# Side-chain swaps in a nanobody designed against Arsenophonus Cro

The target was the DNA-binding transcriptional regulator Cro from Arsenophonus.

Target sequence: MYKSYVIKYFNSAAALARTLNINRASISTWNEIIPEKRALQIERITAGALTYDPALYIKSPFTQNKSSKTEYCNKETNIGLAKCENF

Starting nanobody (numbered sequentially along the chain): QVQLQESGGGLVQAGGSLRLSCAASGNIANINAEGWYRQAPGKERELVASINNGGFTIYADSVKGRFTISRDNAKNTVYLQMNSLKPEDTAVYYCAALALEFGSGGSPRLRAYNYWGQGTQVTVSS

Nothing was measured in a laboratory, and every structure and effect described here is a computational prediction.

## Step 1: p.Ser50Asp + p.Leu100Phe

The binder's Ser50 (CDR2) grazed target Tyr9 and Ala49, and its Leu100 (CDR3) packed against target Phe10. Carrying both swaps, the binder was predicted to attach less firmly, so the starting design remained the current lead.

Asp50 hydrogen-bonded to target Tyr9, and Phe100 reached target Thr19 as well as Phe10. However, the binder shifted: Asn32 and Leu98 lost their contacts with target Tyr9, and Arg109 its packing on target Asn21. These losses probably outweighed the local gains.

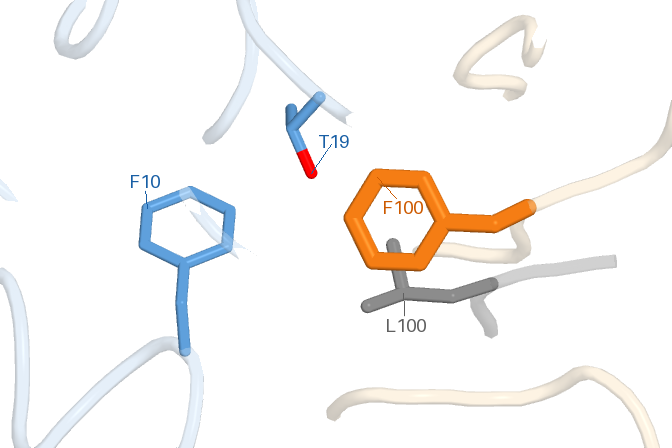
p.Leu100Phe beside target Phe10 and Thr19, with the old side chain gray, the new one orange and target residues blue. These views use one predicted model apiece and draw its polar contacts as dashes; the text counts only contacts that most of the models share.

## Step 2: p.Gly103Arg + p.Leu110Val

In CDR3, Gly103 had no steady target contact, while Leu110 packed against target Arg18 and shared a backbone hydrogen bond with it. Binding was modelled for the two swaps, which helped, and the variant became the current lead.

The pose shifted, and Val110 packed against target Arg18 and Thr19 without that bond. Arg103 made no steady contact. The shorter valine may have seated the loop better, although an indirect effect of Arg103 could not be excluded.

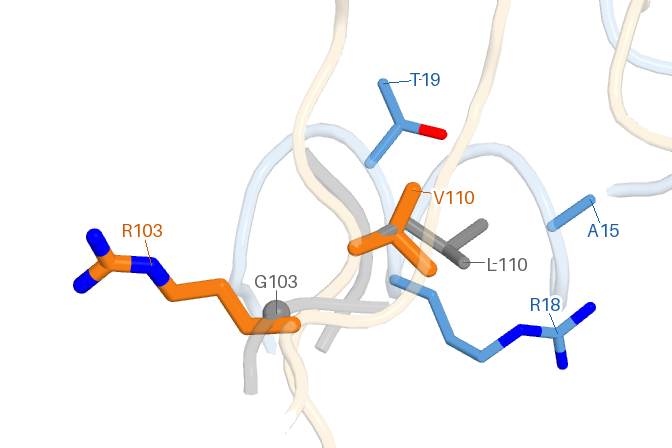
p.Leu110Val + p.Gly103Arg with target Ala15, Arg18 and Thr19.

## Step 3: p.Gly54Ala + p.Asn114Tyr

Gly54 (CDR2) brushed target Asn11, and Asn114 (CDR3) hydrogen-bonded to the backbone of target Ile45. Assessed computationally, the variant underperformed the current lead and was dropped.

Ala54 changed little. Tyr114 bonded to the backbone of target Thr46 instead, packed on Thr46 and Ala47, and made backbone bonds with target Cys73 and Lys75. The binder's Ile58 also reached target Leu50. These additional contacts did not explain the decline.

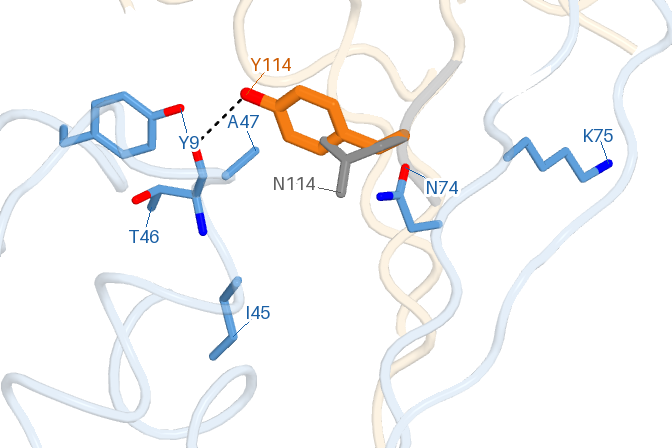
p.Asn114Tyr near target Ile45, Thr46, Ala47 and Lys75, with the old binder overlaid on the new pose.

## Step 4: p.Leu98Asn + p.Asn114Gly

Both CDR3 residues met target Ile45, Leu98 by packing and Asn114 by a hydrogen bond to its backbone. Next to the current lead, this variant was predicted to bind far worse and was discarded.

No reliable pose emerged. Making Leu98 polar and removing the side chain at 114 plausibly weakened both holds on target Ile45.

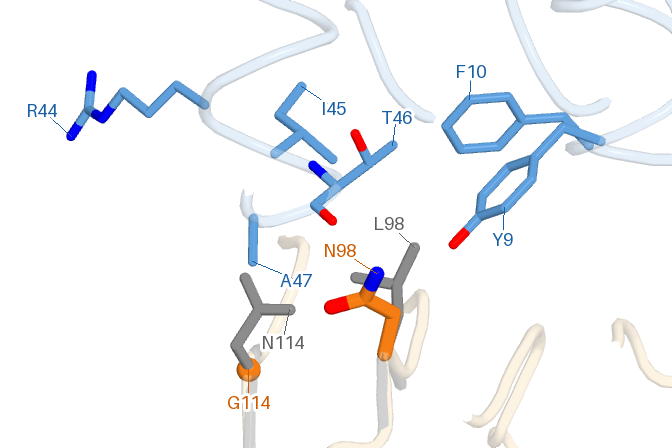
p.Leu98Asn + p.Asn114Gly overlaid on the earlier pose, near target Phe10, Ile45 and Thr46.

## Step 5: p.Ile58Gln + p.Arg109Leu

Ile58 (CDR2) lay against target Tyr9, and Arg109 (CDR3) against target Asn21. When introduced into the binder, the swaps severely impaired predicted binding and were not kept.

Gln58 only skimmed the target. Leu109 made a backbone bond with target Arg18 and packed on Thr19 and Thr70. The binder's Pro108, Tyr113 and Tyr115 gained contacts with target Asn21, Lys75 and Thr77, respectively, but Val110 lost its packing. The rearranged loop apparently compensated poorly for the contacts lost.

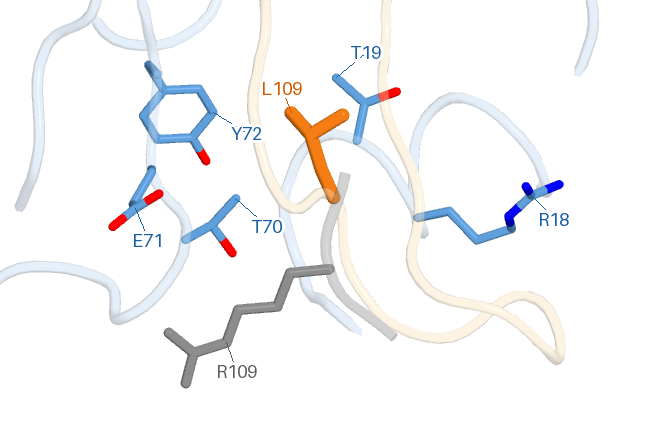
p.Arg109Leu near target Arg18, Thr19 and Thr70, with the old binder overlaid on the new pose.

## Step 6: p.Ala33Ile + p.Leu100Lys

Ala33 (CDR1) packed against target Tyr9, and Leu100 against target Phe10. With these swaps, the binder was expected to attach far less firmly, leaving the lead unchanged.

The complex could not be modelled with confidence. Isoleucine may have crowded target Tyr9, while lysine would have brought charge to a nonpolar contact.

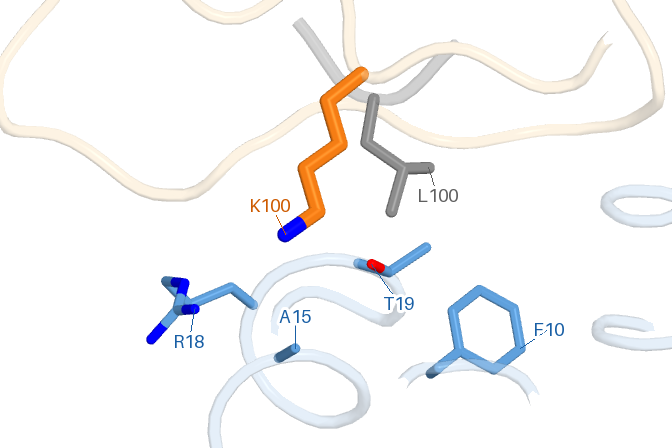
p.Leu100Lys overlaid on the earlier pose, near target Phe10, Arg18 and Thr19.

## Step 7: p.Leu98Glu + p.Leu100Ile

The binder's Leu98 and Leu100 rested on target Ile45 and Phe10, respectively. Binding was computed for the pair of swaps, which hurt it badly, and neither was retained.

No dependable pose was found. A carboxylate against target Ile45 was the likelier problem, since burying charge is costly, but isoleucine's different branching may also have mattered.

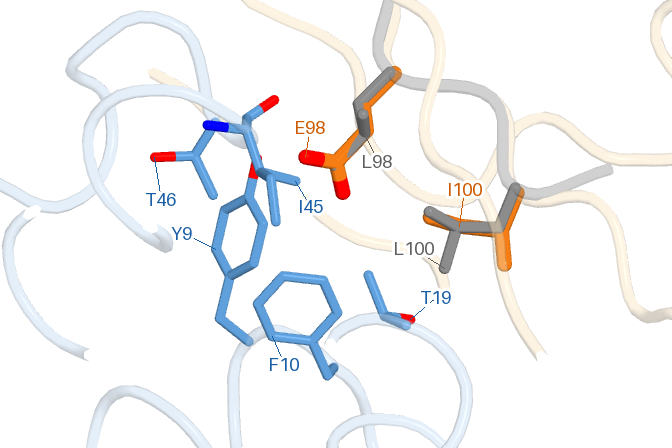
p.Leu98Glu + p.Leu100Ile overlaid on the earlier pose, near target Phe10, Thr19 and Ile45.

## Step 8: p.Asn52Val + p.Gly54His

Asn52 (CDR2) hydrogen-bonded to target Asn11 and to the backbone of Lys8 and Tyr9, while the binder's Gly54 lay lightly against that Asn11. In the prediction, the variant greatly underperformed the current lead and was set aside.

Its placement was uncertain. Valine's side chain could not have supplied those hydrogen bonds, and histidine may have been too bulky for the glycine site.

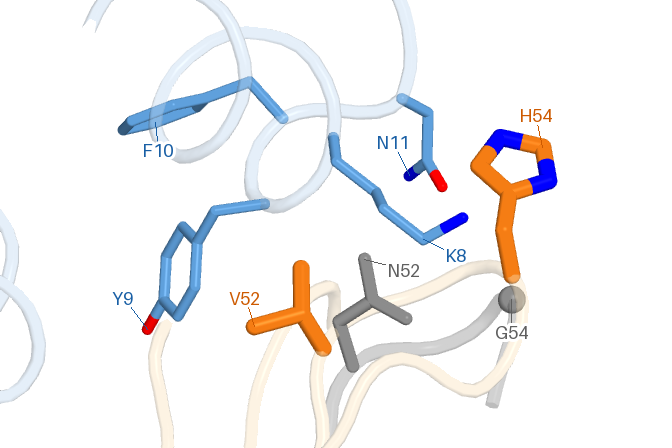
p.Asn52Val + p.Gly54His overlaid on the earlier pose, near target Lys8, Tyr9 and Asn11.

## Step 9: p.Phe56Met + p.Leu98Glu

Phe56 (CDR2) covered target Tyr5, Lys8 and Tyr9, and Leu98 contacted target Ile45. Beside the current lead, the variant was predicted to bind much worse and went no further.

As with Glu98 in step 7, no convincing complex formed, consistent with a need for nonpolar character there. Methionine also lacked the flat ring that probably suited the target's tyrosines.

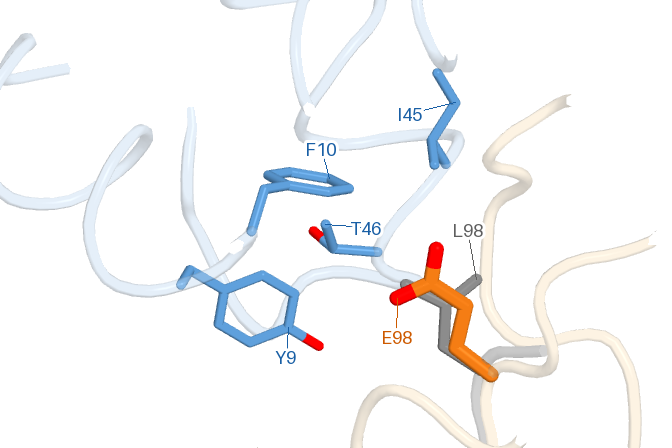
p.Leu98Glu overlaid on the earlier pose, near target Tyr9, Phe10 and Ile45.

## Step 10: p.Asn53Phe + p.Asn114Asp

Asn53 (CDR2) hydrogen-bonded to target Asn11, and Asn114 to the backbone of target Ile45. Once introduced, the swaps sharply impaired modelled binding and were rejected.

The pose was unresolved. Phenylalanine had no polar group for target Asn11, and aspartate, despite resembling asparagine in shape, could not have donated a hydrogen bond to a backbone carbonyl.

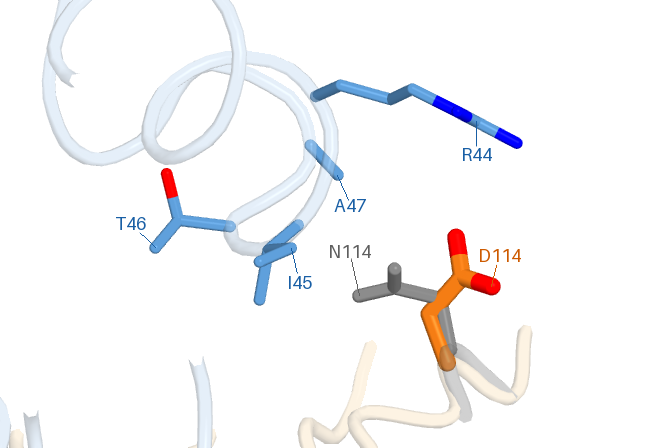
p.Asn114Asp overlaid on the earlier pose, near target Arg44, Ile45 and Thr46.

## Step 11: p.Ser50Thr + p.Phe56Tyr

The binder's Ser50 sat at the edge of target Tyr9 and Ala49, and its Phe56 packed on target Tyr5, Lys8 and Tyr9. Carrying these swaps, it was predicted to attach about as firmly, and the lead stood.

The pose shifted. Thr50 kept serine's light contacts, and Tyr56 packed on target Lys8 and Tyr9 but not Tyr5. Preserving a small hydroxyl side chain and an aromatic ring probably made the pair tolerable.

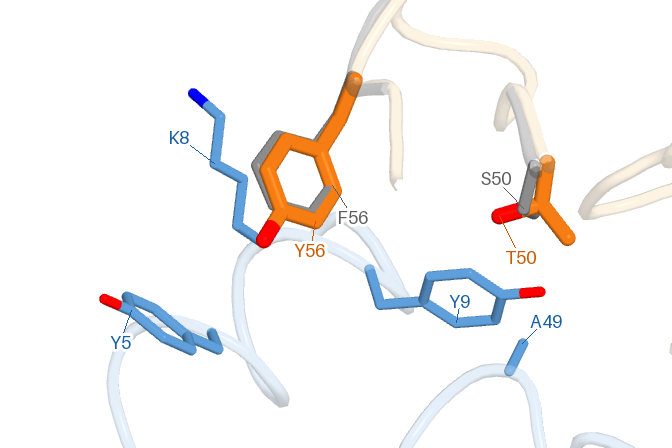
p.Phe56Tyr + p.Ser50Thr with target Tyr5, Lys8, Tyr9 and Ala49.

## Step 12: p.Ser50Arg + p.Val110Asp

Ser50 made only glancing contact with target Tyr9 and Ala49, whereas Val110 packed on target Arg18 and Thr19. Binding was modelled for both swaps together, which hurt it greatly, so neither was adopted.

No trustworthy pose resulted. Arginine may not have fitted at 50, and any attraction between Asp110 and target Arg18 was apparently insufficient to offset the pair's costs.

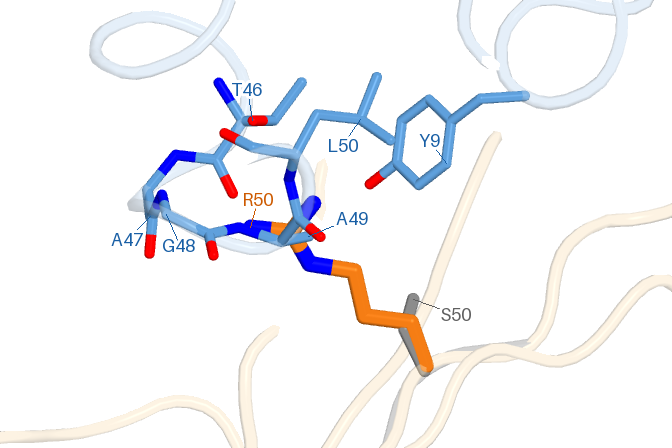
p.Ser50Arg overlaid on the earlier pose, near target Tyr9, Ala49 and Leu50.

## Step 13: p.Asn32Pro + p.Asn114Tyr

Asn32 (CDR1) and Asn114 hydrogen-bonded to the target backbone at Tyr9 and Ile45, respectively. On computational assessment, the variant fell far short of the current lead and was dropped.

Pro32 had no steady contact, and Tyr114 packed on target Thr46 and Ala47. As the binder shifted, Asn52 lost its bond to target Asn11 and Leu100 its packing on target Phe10. The decline exceeded that with Tyr114 in step 3, suggesting an added cost from proline, which cannot donate hydrogen bonds.

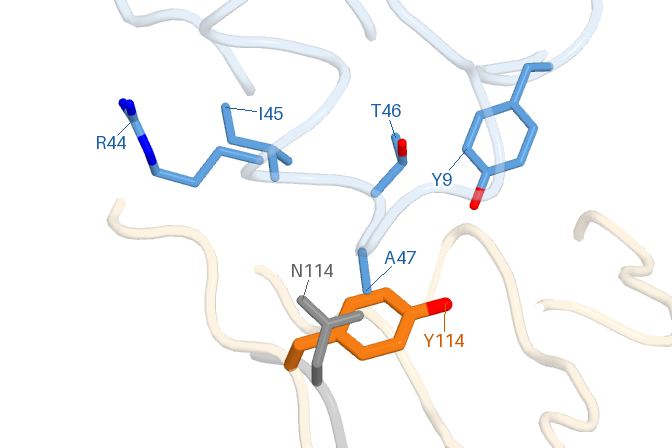
p.Asn114Tyr with target Arg44, Ile45, Thr46 and Ala47.

## Step 14: p.Phe56Asn + p.Leu100Arg

The binder's Phe56 lay across target Tyr5, Lys8 and Tyr9, and its Leu100 against target Phe10. Relative to the current lead, the variant was expected to bind far worse and was discarded.

It could not be placed reliably. Two hydrophobic contacts had received polar or charged side chains, which probably matched the target's aromatic surface poorly.

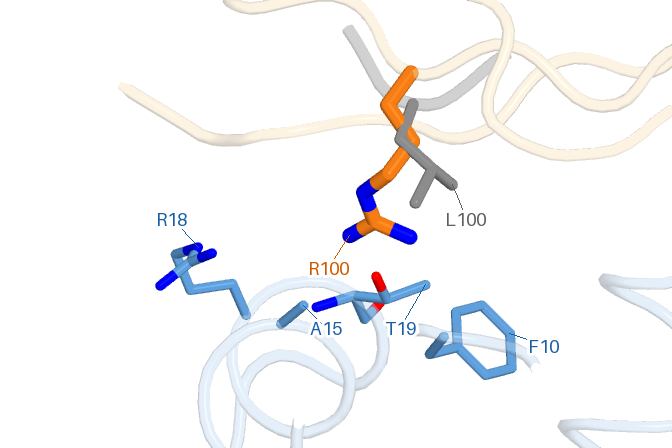
p.Leu100Arg overlaid on the earlier pose, near target Phe10, Arg18 and Thr19.

## Step 15: p.Asn52His + p.Asn53Arg

Both CDR2 asparagines hydrogen-bonded to target Asn11, and Asn52 also engaged the backbone of target Lys8 and Tyr9. Introduced together, the swaps strongly impaired predicted binding and were not kept.

No clear binding mode emerged. Both replacements could form hydrogen bonds, so their greater size and different geometry were plausible causes.

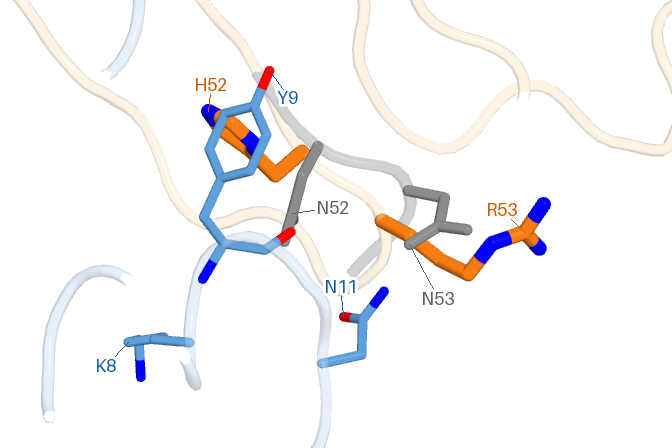
p.Asn52His + p.Asn53Arg overlaid on the earlier pose, near target Lys8, Tyr9 and Asn11.

## Step 16: p.Ser50Gly + p.Asn53Gln

Ser50 lightly touched target Tyr9 and Ala49, and Asn53 bonded to target Asn11. With both swaps, the binder was predicted to attach much less firmly, and the lead was unchanged.

These modest changes left no credible pose. Glutamine's extra carbon may have misplaced the amide, or glycine may have loosened the strand leading into the CDR2 loop.

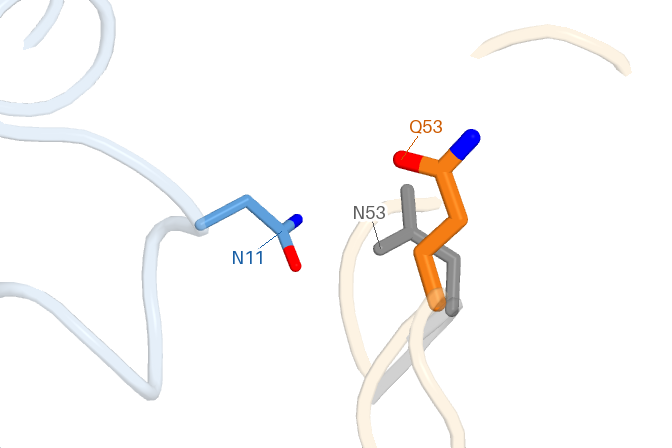
p.Asn53Gln overlaid on the earlier pose, beside target Asn11.

## Step 17: p.Ala33Ser + p.Ala112Pro

Ala33 packed against target Tyr9, and Ala112 (CDR3) just reached target Ile45. Binding was computed for the two swaps, which helped, and the variant became the current lead.

Ser33 kept the packing and added a hydrogen bond to target Tyr9, while Pro112 packed on target Thr19 and Ile45. The pose shifted, and the binder's Leu98 gained contact with target Phe10. A small added hydroxyl and a loop-stiffening nonpolar ring could each have contributed.

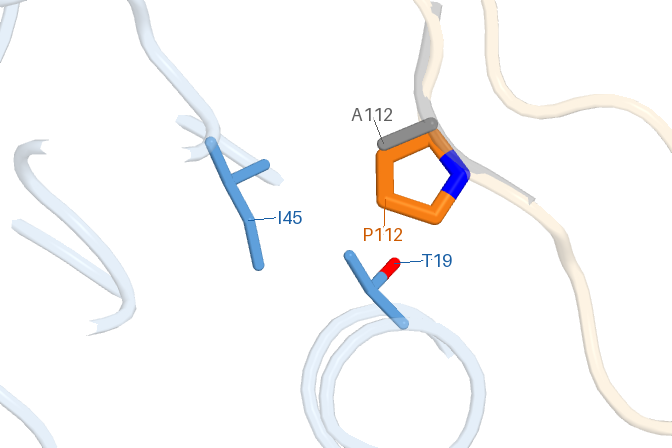
p.Ala112Pro with target Thr19 and Ile45.

## Step 18: p.Ala99Val + p.Val110Tyr

Ala99 (CDR3) had no steady target contact. In this lead, Val110 packed on target Arg18 and Thr19 and formed a backbone bond with Arg18. Assessed computationally, the variant performed much like the current lead, which was retained.

Val99 likewise made no steady contact. Tyr110 kept both interactions with target Arg18 and exchanged Thr19 for Ala15, apparently an even trade.

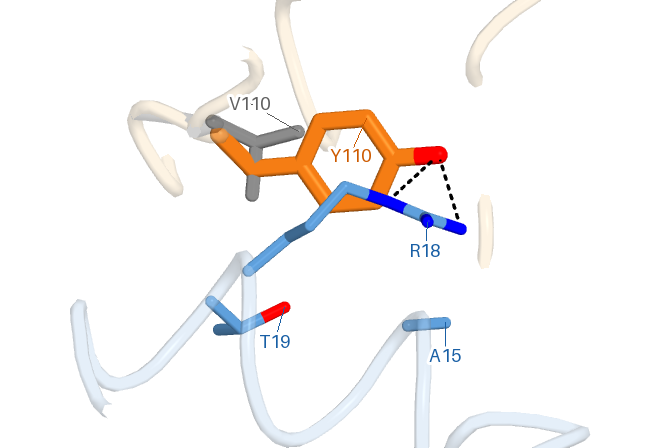
p.Val110Tyr near target Ala15, Arg18 and Thr19, with the old binder overlaid on the new pose.

## Step 19: p.Asn32Trp + p.Pro108Gln

Asn32 hydrogen-bonded to the backbone of target Tyr9, and Pro108 (CDR3) grazed target Arg18. Next to the current lead, the variant was predicted to bind far worse and was rejected.

Trp32 packed on target Phe10, Asn11 and Ala15 but lacked the hydrogen bond, and Gln108 made no steady contact. The binder's Leu98 moved from target Phe10 to Tyr9. The added bulk probably did not replace the lost bond, and removing proline may have loosened CDR3.

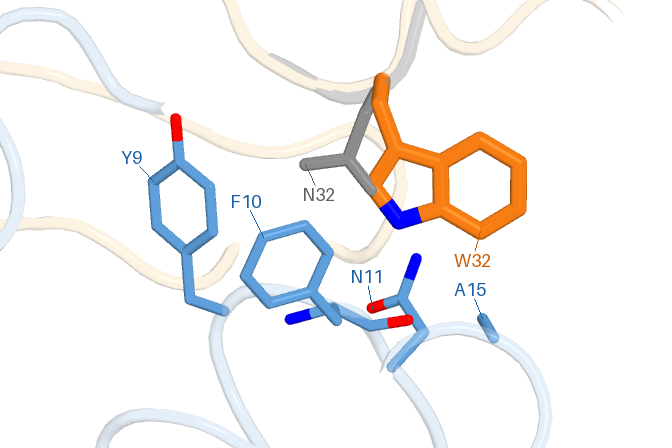
p.Asn32Trp with target Tyr9, Phe10, Asn11 and Ala15.

## Final design

The best design was the lead from step 17, carrying p.Ala33Ser + p.Gly103Arg + p.Leu110Val + p.Ala112Pro. It was predicted to bind far better than the starting nanobody, with moderate confidence in the modelled interface.

Final sequence: QVQLQESGGGLVQAGGSLRLSCAASGNIANINSEGWYRQAPGKERELVASINNGGFTIYADSVKGRFTISRDNAKNTVYLQMNSLKPEDTAVYYCAALALEFRSGGSPRVRPYNYWGQGTQVTVSS

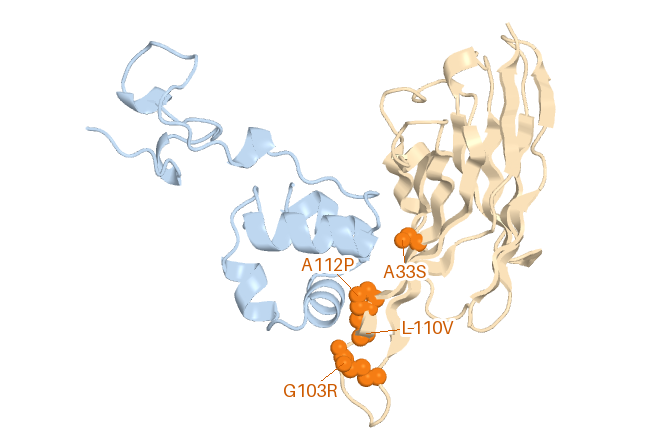
The whole final complex, with the target pale blue, the binder pale orange and side chains that differ from the start as orange spheres.

## What the predictions favored

Because swaps were always paired, preferences at single positions remained inferences.

Around target Lys8, Tyr9 and Asn11, the predictions favored compact polar side chains on the binder: asparagine at 32, 52 and 53, serine at 33, and serine or threonine at 50. Asn114 similarly anchored CDR3 to the backbone of target Ile45.

Against target Tyr5, Tyr9, Phe10 and Ile45, they favored hydrophobic packing, with an aromatic ring at binder position 56, isoleucine at 58 and leucine at 98 and 100. Pro112 bridged target Thr19 and Ile45, valine or tyrosine at 110 suited target Arg18, and Arg109 engaged target Asn21. The framework residues Tyr37, Leu47 and Trp116, never varied, contacted the target between Thr46 and Ala49.

The predictions argued against replacing the hydrogen-bonding asparagines, even with close relatives, against polar or charged residues at 56, 58, 98 and 100, and against bulk at 33 or 50. New contacts, including those with the target's C-terminal stretch, were no sign of improvement when established ones were lost.